The target is imidazole glycerol phosphate synthase subunit HisH, from bacteria: MIGIIDCGGANLKSLTYALERIKLKYRISKVWSDLSNSRALILPGVSAAGNVMSNIRKLALEDRIRDFNKPVLGICVGMQVLYEHSDEENKTCLGLIPGVVKKFSNPKLVIPHMGWNMVNFLTSEFEDCSGHFYFANSYHAPIDTYSLGYSEYGERFSAFVKQNNFYGVQFHPEKSSKLGEKFLKKFFEMA
The starting design is a 64-residue minibinder: FSPKDEVLYERLQSVKTREEIDAAIEKIREMKPGKFRKIAKSLLAMAREEGNTLIAESLEKALQ

Predicted complex (target, then binder):
């Protein structure tokens, strides 16, 4: 059973349809008692990092997420809030991955980065998932020791990250067709 | 040098101490265990070309 943290305001239909297509059981909840026995958690990306953090705190989930010992997958903004800080409105986040989420710096880029882009996975386990995934982000994590996959949009940035049991993807696997489903299936089989 | 090896080198440059570099190299071994020696030799060549003796020494040790 995979727990999906309902941070509020999210359209989770793409995510639940993707999980159903690959036959993964899930439960969506705002309440920790519904999520605590999950074998993994998904923290979906729904809005600005500050809004996601505010909702997590309002639901009393902040320390529950931090203390969870099984895999956690943050998607898009859900990945970004795993970091110490986001420059998006200068927000303090969960502090589970060292570093700062930053805006793309090249002034000639169209922001947000929206559309299909190549992801190159750096680990043997995910190498065959490399290909095009859907992105919709203005902020990114730089390349660092947490990087397990990267993309380029004027500069290289982290597309897949890990620190301890906390994983993140900047792309939306639930909107990335068969390759996104392949990634989710592989991730939850290995996790 | 390959783009993937350049990114792995950038990962090593993101940390500062010998202990952090050694840990980052061991993470690369875990990520690609079957290709580690080939990758480490590529990273060592980059470190030597740049003159980064701290990274180069740590890679030389890991290749022993």
């Amino acid at each position: 059973m995979i727990g999906i943290i309902d941070c509020g305001g999210a359209n989770l239909k793409s995510l639940t349809y993707a999980l159903e297509r690959i036959k993964l059981k899930y439960r969506i909840s705002k309440v920790w008692s519904d999520l605590s026995n999950s074998r993994a958690l998904i923290l979906p990306g729904v809005s600005a990092a500050g809004n996601v953090m505010s909702n997590i705190r309002k639901l009393a989930l902040e320390d529950r997420i931090r203390d969870f010992n099984k895999p956690v997958l943050g998607i898009c903004v859900g990945m970004q809030v795993l970091y110490e800080h986001s420059d998006e409105e200068n927000k303090t986040c969960l502090g589970l991955i060292p570093g700062v989420v930053k805006k793309f710096s090249n002034p000639k880029l169209v922001i947000p980065h929206m559309g299909w882009n190549m992801v190159n996975f750096l680990t043997s386990e995910f190498e065959d998932c490399s290909g095009h995934f859907y992105f919709a982000n203005s902020y990114h994590a730089p390349i660092d020791t947490y990087s397990l996959g990267y993309s380029e949009y004027g500069e290289r940035f982290s597309a897949f990250v890990k620190q301890n049991n906390f994983y993140g993807v900047q792309f939306h696997p639930e909107k990335s067709s068969k390759l996104g489903e392949k990634f989710l299936k592989k991730f939850f089989e290995m996790a | 040098f390959s783009p993937k090896d350049e990114v792995l080198y950038e990962r090593l440059q993101s940390v500062k101490t010998r202990e952090e570099i050694d840990a980052a190299i061991e993470k690369i071994r875990e990520m690609k265990p079957g290709k580690f020696r080939k990758i480490a030799k590529s990273l060592l060549a980059m470190a030597r070309e740049e003159g980064n003796t701290l990274i180069a020494e740590s890679l030389e040790k890991a290749l022993q």
All the structures and binding effects described here are computed predictions; none has been measured.

The first round makes the change R11D in helix 1 of the binder, with the starting design as the template. Predicted affinity after R11D stands below that of the template, so Arg11 stays. Arg11 lies against the target's Asp144, Thr145 and Ser147, and its side chain hydrogen-bonds to the backbone of Thr145 and Ser147. The model gives no dependable placement for Asp11. A likely reason is charge: an acidic side chain here would face the target's own Asp144.

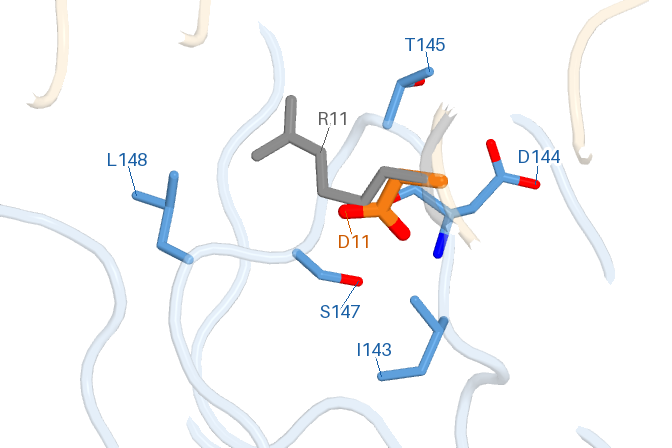
Close-up of R11D, laid onto the earlier design's pose, with the old side chain gray, the new one orange and target residues Ile143, Asp144, Thr145, Ser147 and Leu148 blue. Dashes in these pictures mark polar contacts in a single prediction; the discussion ignores those that don't recur across predictions.

The next round makes the change K32G, in the loop after helix 2. Where K32G is made, the binder's predicted affinity slips, and the template is kept. Lys32 rests on the target's Leu122 and forms a salt bridge with its Glu127. Glycine has no side chain with which to do either, which probably accounts for the loss, though the model is unsure how the altered loop sits.

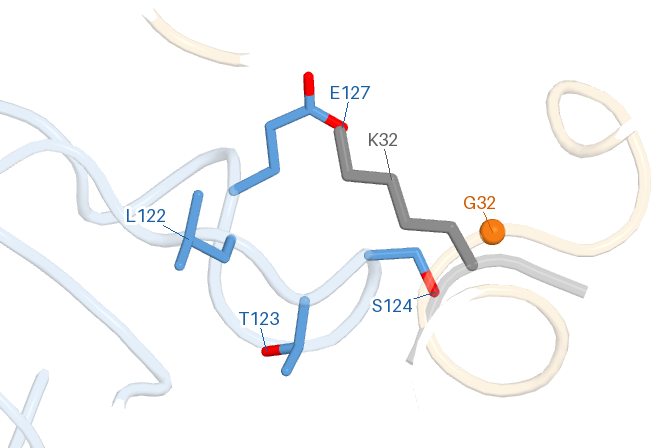
Close-up of K32G, with target residues Leu122, Thr123, Ser124 and Glu127.

Position 11 comes up again, this time with R11I. The predicted effect on binding, judged against the template, is a large improvement, and Ile11 is carried forward. The new side chain touches the target's Asp144 and Thr145 but gives up Ser147 and both of arginine's hydrogen bonds. The binder's Met31 also loses its contact with Leu122. The contacts alone therefore don't explain the gain; one possibility is that a nonpolar side chain pays less than a charged one to leave water.

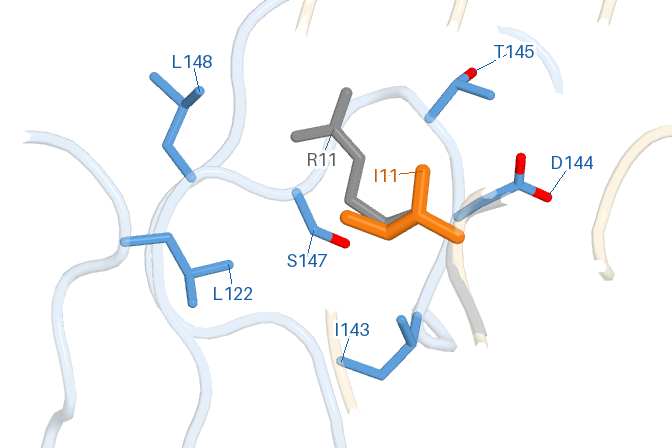
Close-up of R11I, with target residues Leu122, Ile143, Asp144, Thr145, Ser147 and Leu148.

Two changes then arrive together: E6G in helix 1 and A24V in helix 2. Predicted affinity after the pair stands below that of the template, and neither is kept. Glu6 holds the target's Arg156 in a salt bridge, while Gly6 makes only slight contact with it. Residue 24 grazes the target's Thr145 before and after. The binder's Glu10 picks up a salt bridge to Arg156, but this doesn't rescue the design. Losing the charge at position 6 is a plausible cause, though the two changes are not separated.

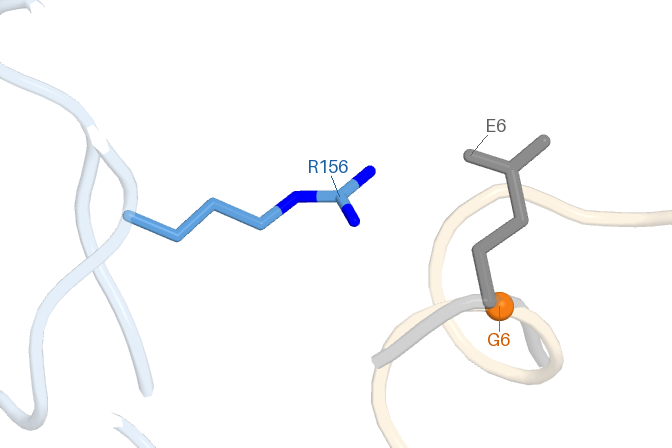
Close-up of E6G, with target residue Arg156.

The next round makes the change M31I in helix 2. Where M31I is made, predicted affinity slips by a wide margin, so Met31 remains. In the template Met31 lies against the target's Thr123 and Leu148, and its backbone pairs with that of Ser124. Ile31 keeps Thr123 and the backbone pairing and gains Leu122, but loses Leu148. Isoleucine is nonpolar too, but shorter, and probably cannot replace methionine's reach.

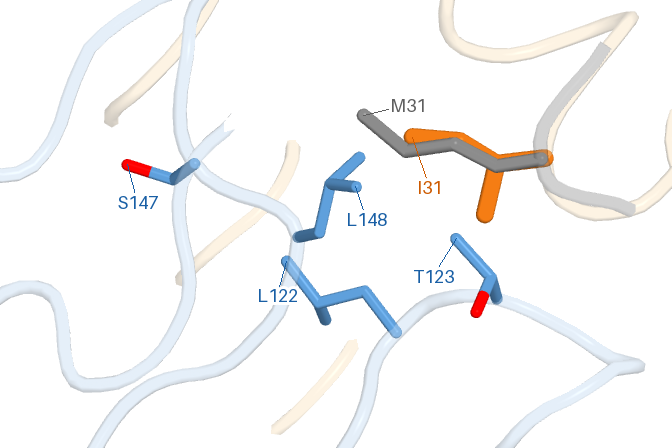
Close-up of M31I, with target residues Leu122, Thr123, Ser147 and Leu148.

M31R follows at the same position. The predicted effect on binding, judged against the template, is a large reduction, and the change is dropped. The model finds no reliable position for Arg31. Arginine is long enough, but it would bring a charge to a spot where methionine meets the nonpolar Leu148 of the target, and that mismatch is the likely problem.

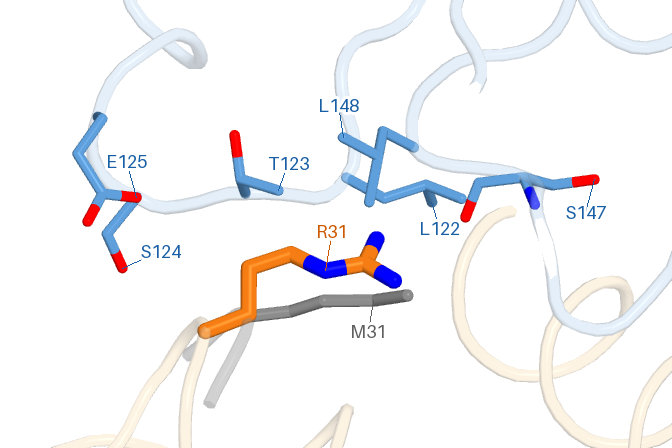
Close-up of M31R, laid onto the earlier design's pose, with target residues Leu122, Thr123, Ser124, Glu125, Ser147 and Leu148.

M31A is tried next. Predicted affinity after M31A stands far below that of the template, which again goes forward unchanged. Ala31 still touches the target's Thr123, and the backbone hydrogen bonds to Ser124 survive, yet contact with Leu148 is gone. With the backbone bonding intact, the loss probably comes from the missing side-chain bulk.

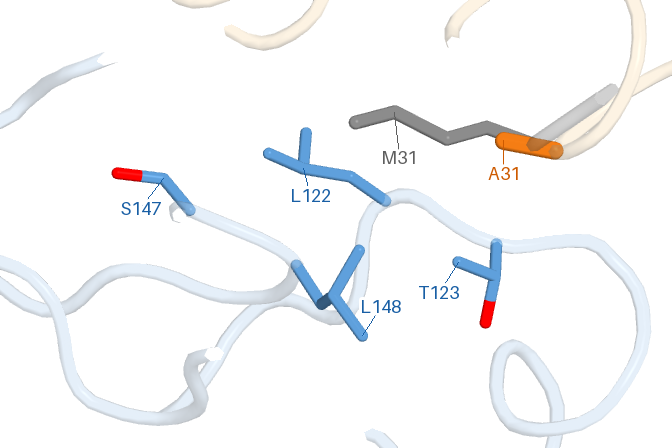
Close-up of M31A, with target residues Leu122, Thr123, Ser147 and Leu148.

Back in helix 1, the next round makes the change V7L. Where V7L is made, predicted affinity slips by a wide margin, and Val7 stays. Val7 sits among the target's Ile143, Tyr150 and Arg156. Leucine is just as nonpolar but one carbon larger, and the model cannot settle on a pose for it. The space here may be too tight for the extra bulk.

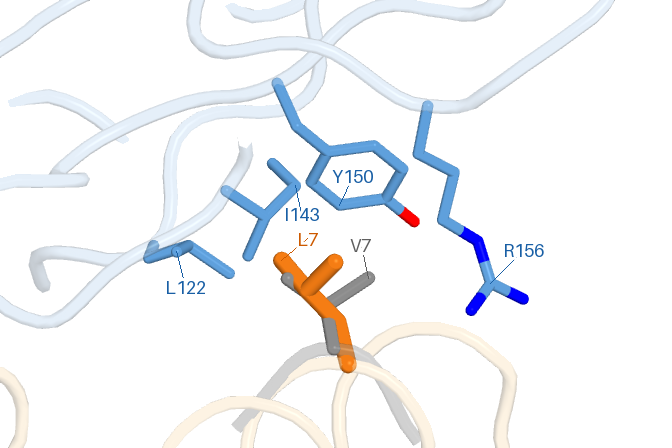
Close-up of V7L, with target residues Leu122, Ile143, Tyr150 and Arg156.

A pair of histidines comes next, S14H in helix 1 and K32H in the loop. Their combined predicted effect, judged against the template, is a large reduction, and both are dropped. Ser14 hydrogen-bonds to the target's Asp144; His14 still touches Asp144 but bonds to the backbone of Ile143 instead. At position 32, lysine's contact with Leu122 and salt bridge to Glu127 give way to contact with Ser124 and a hydrogen bond to Glu127. The weaker positive character of histidine may matter there, but the round cannot say which change does the harm.

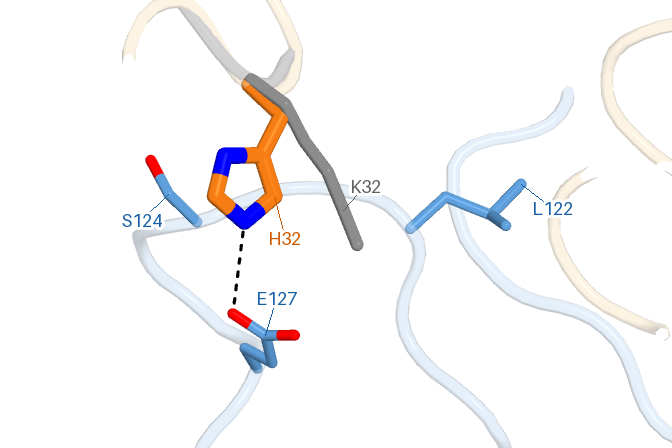
Close-up of K32H, with target residues Leu122, Ser124 and Glu127.

The next round makes the change L8F in helix 1. Predicted affinity after L8F stands above that of the template, and Phe8 is carried forward. Leucine and phenylalanine both rest on the target's Leu122, so the partner is the same. The larger aromatic ring probably covers more of that nonpolar surface. The binder's Glu10 also gains a salt bridge with Arg156 in this model.

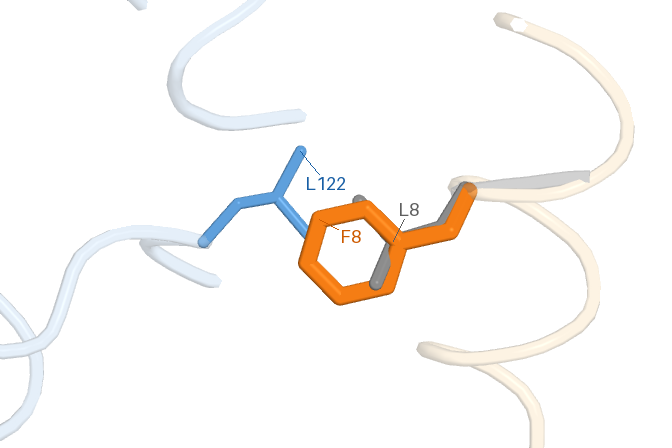
Close-up of L8F, with target residue Leu122.

With Phe8 in place, Met31 again reaches the target's Leu122 as well as Thr123 and Leu148, and the next round makes the change M31F. Where M31F is made, predicted affinity slips, and Met31 is retained. Phe31 keeps all three side-chain contacts and the backbone pairing with Ser124, so its own contacts don't explain the result. Elsewhere the binder's Lys4 and Lys32 both lose touch with Leu122, and Ser14 loses its hydrogen bond to Asp144; the stiffer, bulkier ring may disturb its surroundings.

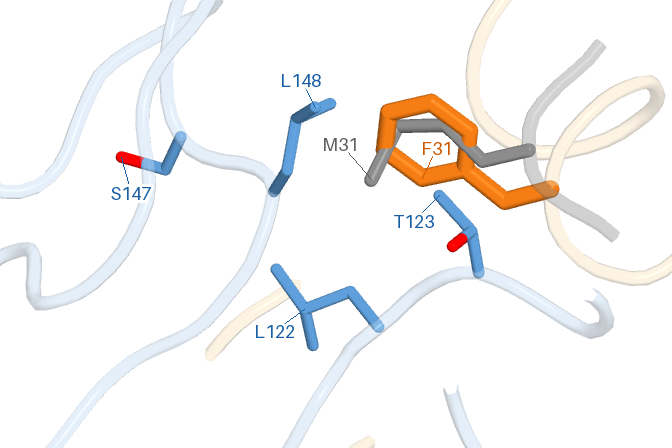
Close-up of M31F, with target residues Leu122, Thr123, Ser147 and Leu148.

Two changes in helix 1 follow, E6L and I11N. Their combined predicted effect, judged against the template, is a large reduction, and the template stands. Glu6 forms a salt bridge with the target's Arg156, which leucine, having no charge, cannot do. Ile11 lies against Asp144 and Thr145, where asparagine would put a polar group instead. Neither new side chain is placed with confidence, and the blame can't be divided between them.

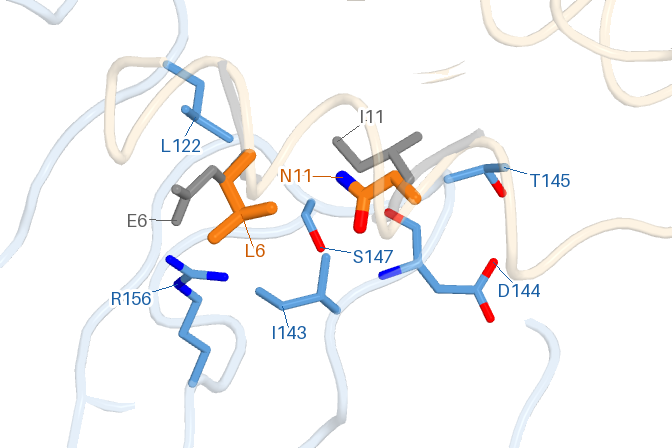
Close-up of I11N and E6L, laid onto the earlier design's pose, with target residues Leu122, Ile143, Asp144, Thr145, Ser147 and Arg156.

The next round brings in two tryptophans, K4W in helix 1 and K35W in the loop. Predicted affinity after the pair stands far below that of the template, and neither is kept. Lys4 touches the target's Leu122 and forms a salt bridge with Glu127; Trp4 makes only passing contact with Phe121 and Tyr150. Lys35 lies loosely near Glu127, and Trp35 finds no stable partner. Two positive charges near an acidic residue are lost together, a likely but unseparated cause.

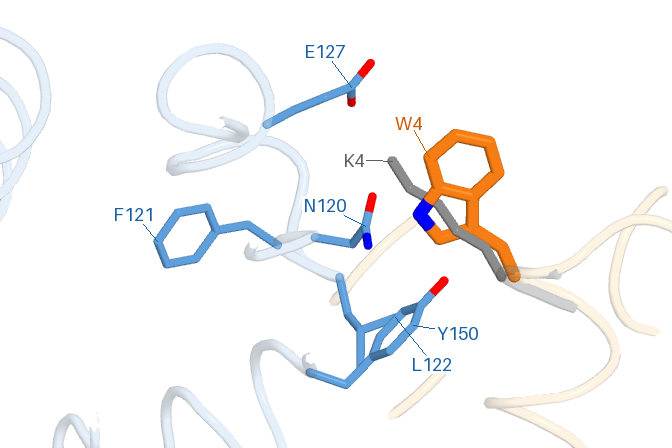
Close-up of K4W, with target residues Asn120, Phe121, Leu122, Glu127 and Tyr150.

E10M in helix 1 is then paired with K32R in the loop. Where the two are made together, predicted affinity climbs, and both are carried forward. Glu10 touches the target's Ile143 and forms a salt bridge with Arg156; Met10 touches both residues without the charge pairing. Arg32 keeps lysine's salt bridge to Glu127 and its contact with Thr123, trading Leu122 for Ser124. The binder's Glu6 now also lies against Arg156. Methionine may suit nonpolar Ile143 better than glutamate does, but the round doesn't show which change helps.

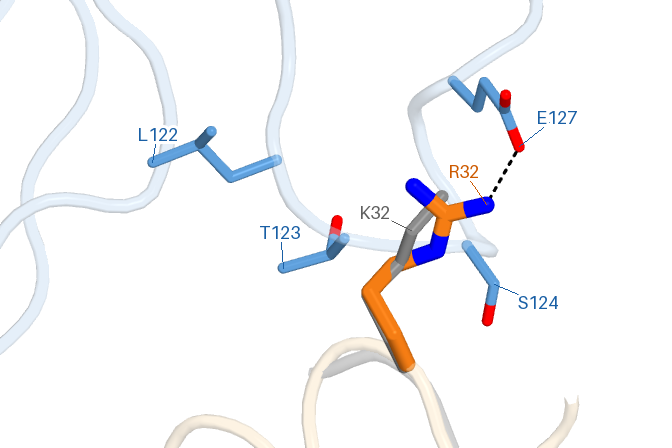
Close-up of K32R, with target residues Leu122, Thr123, Ser124 and Glu127.

The next round makes the changes P3D, at the start of helix 1, and R32Y. Their combined predicted effect, judged against the template, is a reduction, and Pro3 and Arg32 stay. Asp3 actually gains contacts, a hydrogen bond to the target's Tyr150 and a salt bridge with Arg156, where proline only grazes both. Tyr32 touches Leu122, Ser124 and Glu127, but a hydrogen bond to Glu127 replaces the salt bridge. That lost charge pairing may outweigh the gains, though the contacts don't settle it.

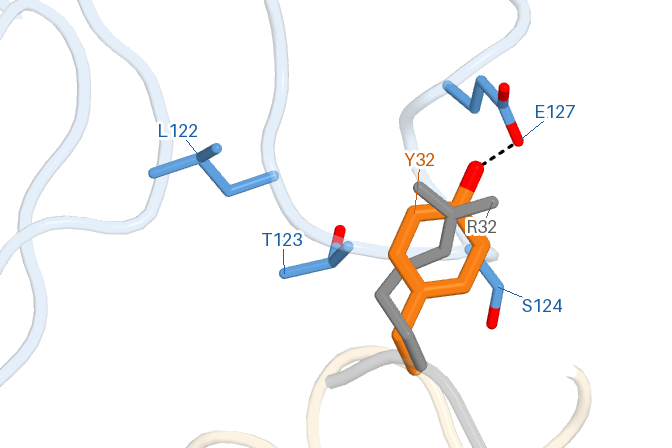
Close-up of R32Y, with target residues Leu122, Thr123, Ser124 and Glu127.

In helix 2, the next round makes the change K27L. Predicted affinity after K27L stands about level with that of the template, which is kept. The side chain of Lys27 hydrogen-bonds to the backbone of the target's Thr145, while Leu27 only brushes that residue. The bond seems to add little, perhaps because lysine must give up water to make it.

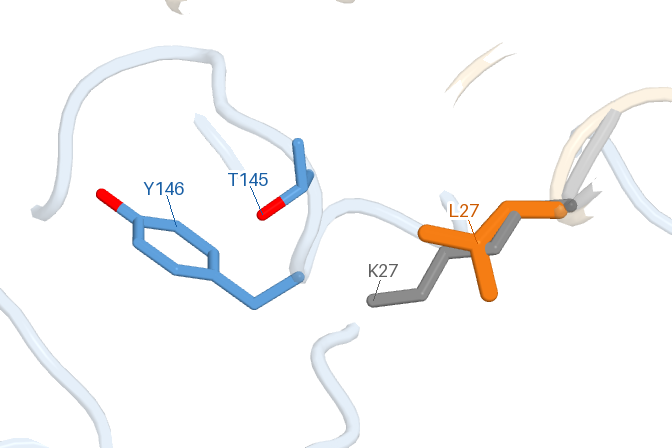
Close-up of K27L, with target residues Thr145 and Tyr146.

K4R comes next, in helix 1. Where K4R is made, predicted affinity is roughly preserved, and the template again stays as it is. Lys4 forms a salt bridge with the target's Glu127; Arg4 loses it and makes only light contact with Leu122 and Tyr150. Arginine carries the same positive charge, so some attraction to Glu127 may persist without a direct bond.

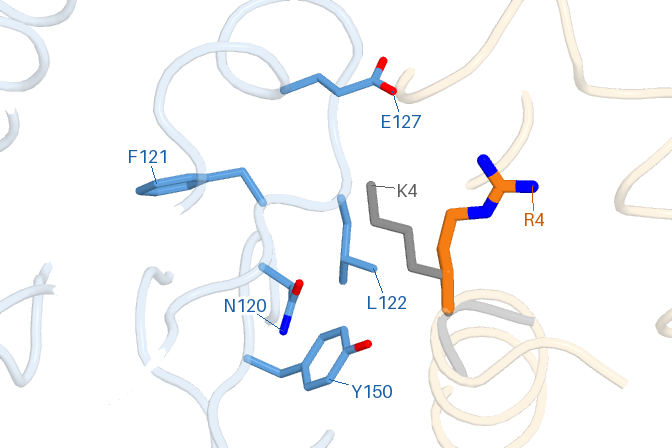
Close-up of K4R, with target residues Asn120, Phe121, Leu122, Glu127 and Tyr150.

Another round pairs I11W in helix 1 with M31S in helix 2. Their combined predicted effect, judged against the template, is a large reduction, and neither is adopted. Ile11 touches the target's Asp144 and Thr145, and Met31 reaches Leu122, Thr123 and Leu148. Tryptophan is much bulkier than isoleucine, and serine is small and polar where methionine is long and nonpolar. Neither is placed with confidence, and their effects can't be told apart.

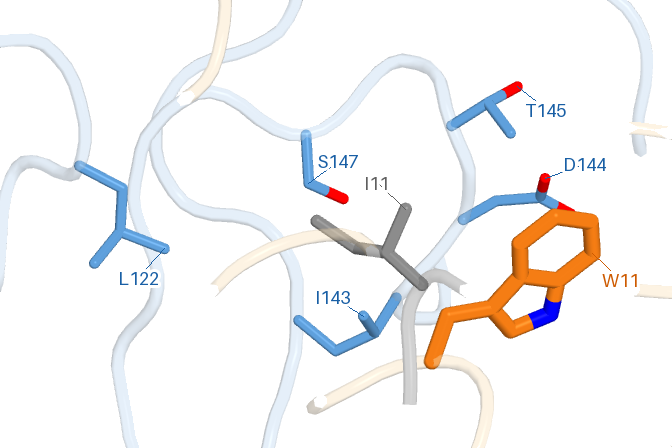
Close-up of I11W, with target residues Leu122, Ile143, Asp144, Thr145 and Ser147.

The best design overall is therefore the template that carries R11I, L8F, E10M and K32R, and its predicted affinity is far above that of the starting design: FSPKDEVFYMILQSVKTREEIDAAIEKIREMRPGKFRKIAKSLLAMAREEGNTLIAESLEKALQ

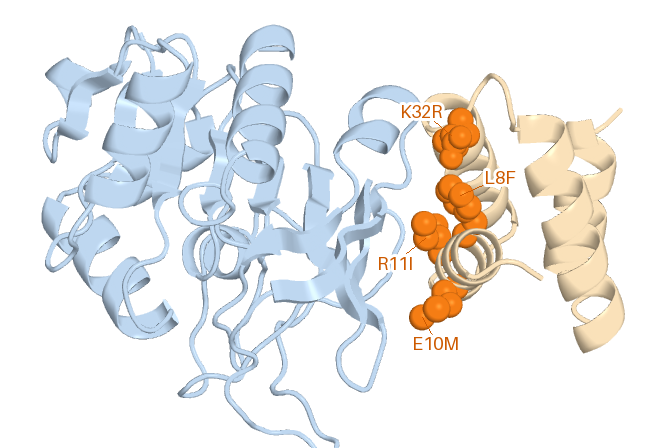
The whole final complex, with the target pale blue, the binder pale orange and the side chains that differ from the start shown as orange spheres.

What this target wants from a binder, as far as the predictions go, is a nonpolar core with charges placed around it. Met31 is the clearest anchor: it reaches the target's Leu122, Thr123 and Leu148, and isoleucine, alanine, arginine and phenylalanine each do worse alone. A long, flexible, nonpolar side chain is favored there. Position 7 favors valine over the larger leucine, and position 8 favors an aromatic ring against Leu122. Position 11, beside Asp144 and Thr145, favors isoleucine over arginine, and aspartate is worse still; asparagine and tryptophan fail there too, but only in company with other changes.

Around that core, the target's Glu127 favors positive charge. Position 32 should keep a lysine or arginine, since glycine loses affinity alone, and histidine and tyrosine do so in pairs. Position 4 tolerates lysine or arginine equally, so its exact salt bridge appears dispensable. Near Arg156, a glutamate at position 6 looks worth keeping, though both of its replacements were tested alongside another change. Methionine at position 10 is acceptable there, with its own benefit unproven. Position 27 is free to vary, at least between lysine and leucine. The main things to avoid are acidic groups facing Asp144, charged or shortened side chains at position 31, and trust in contact counts alone: some changes that keep or add contacts are still predicted to bind less well.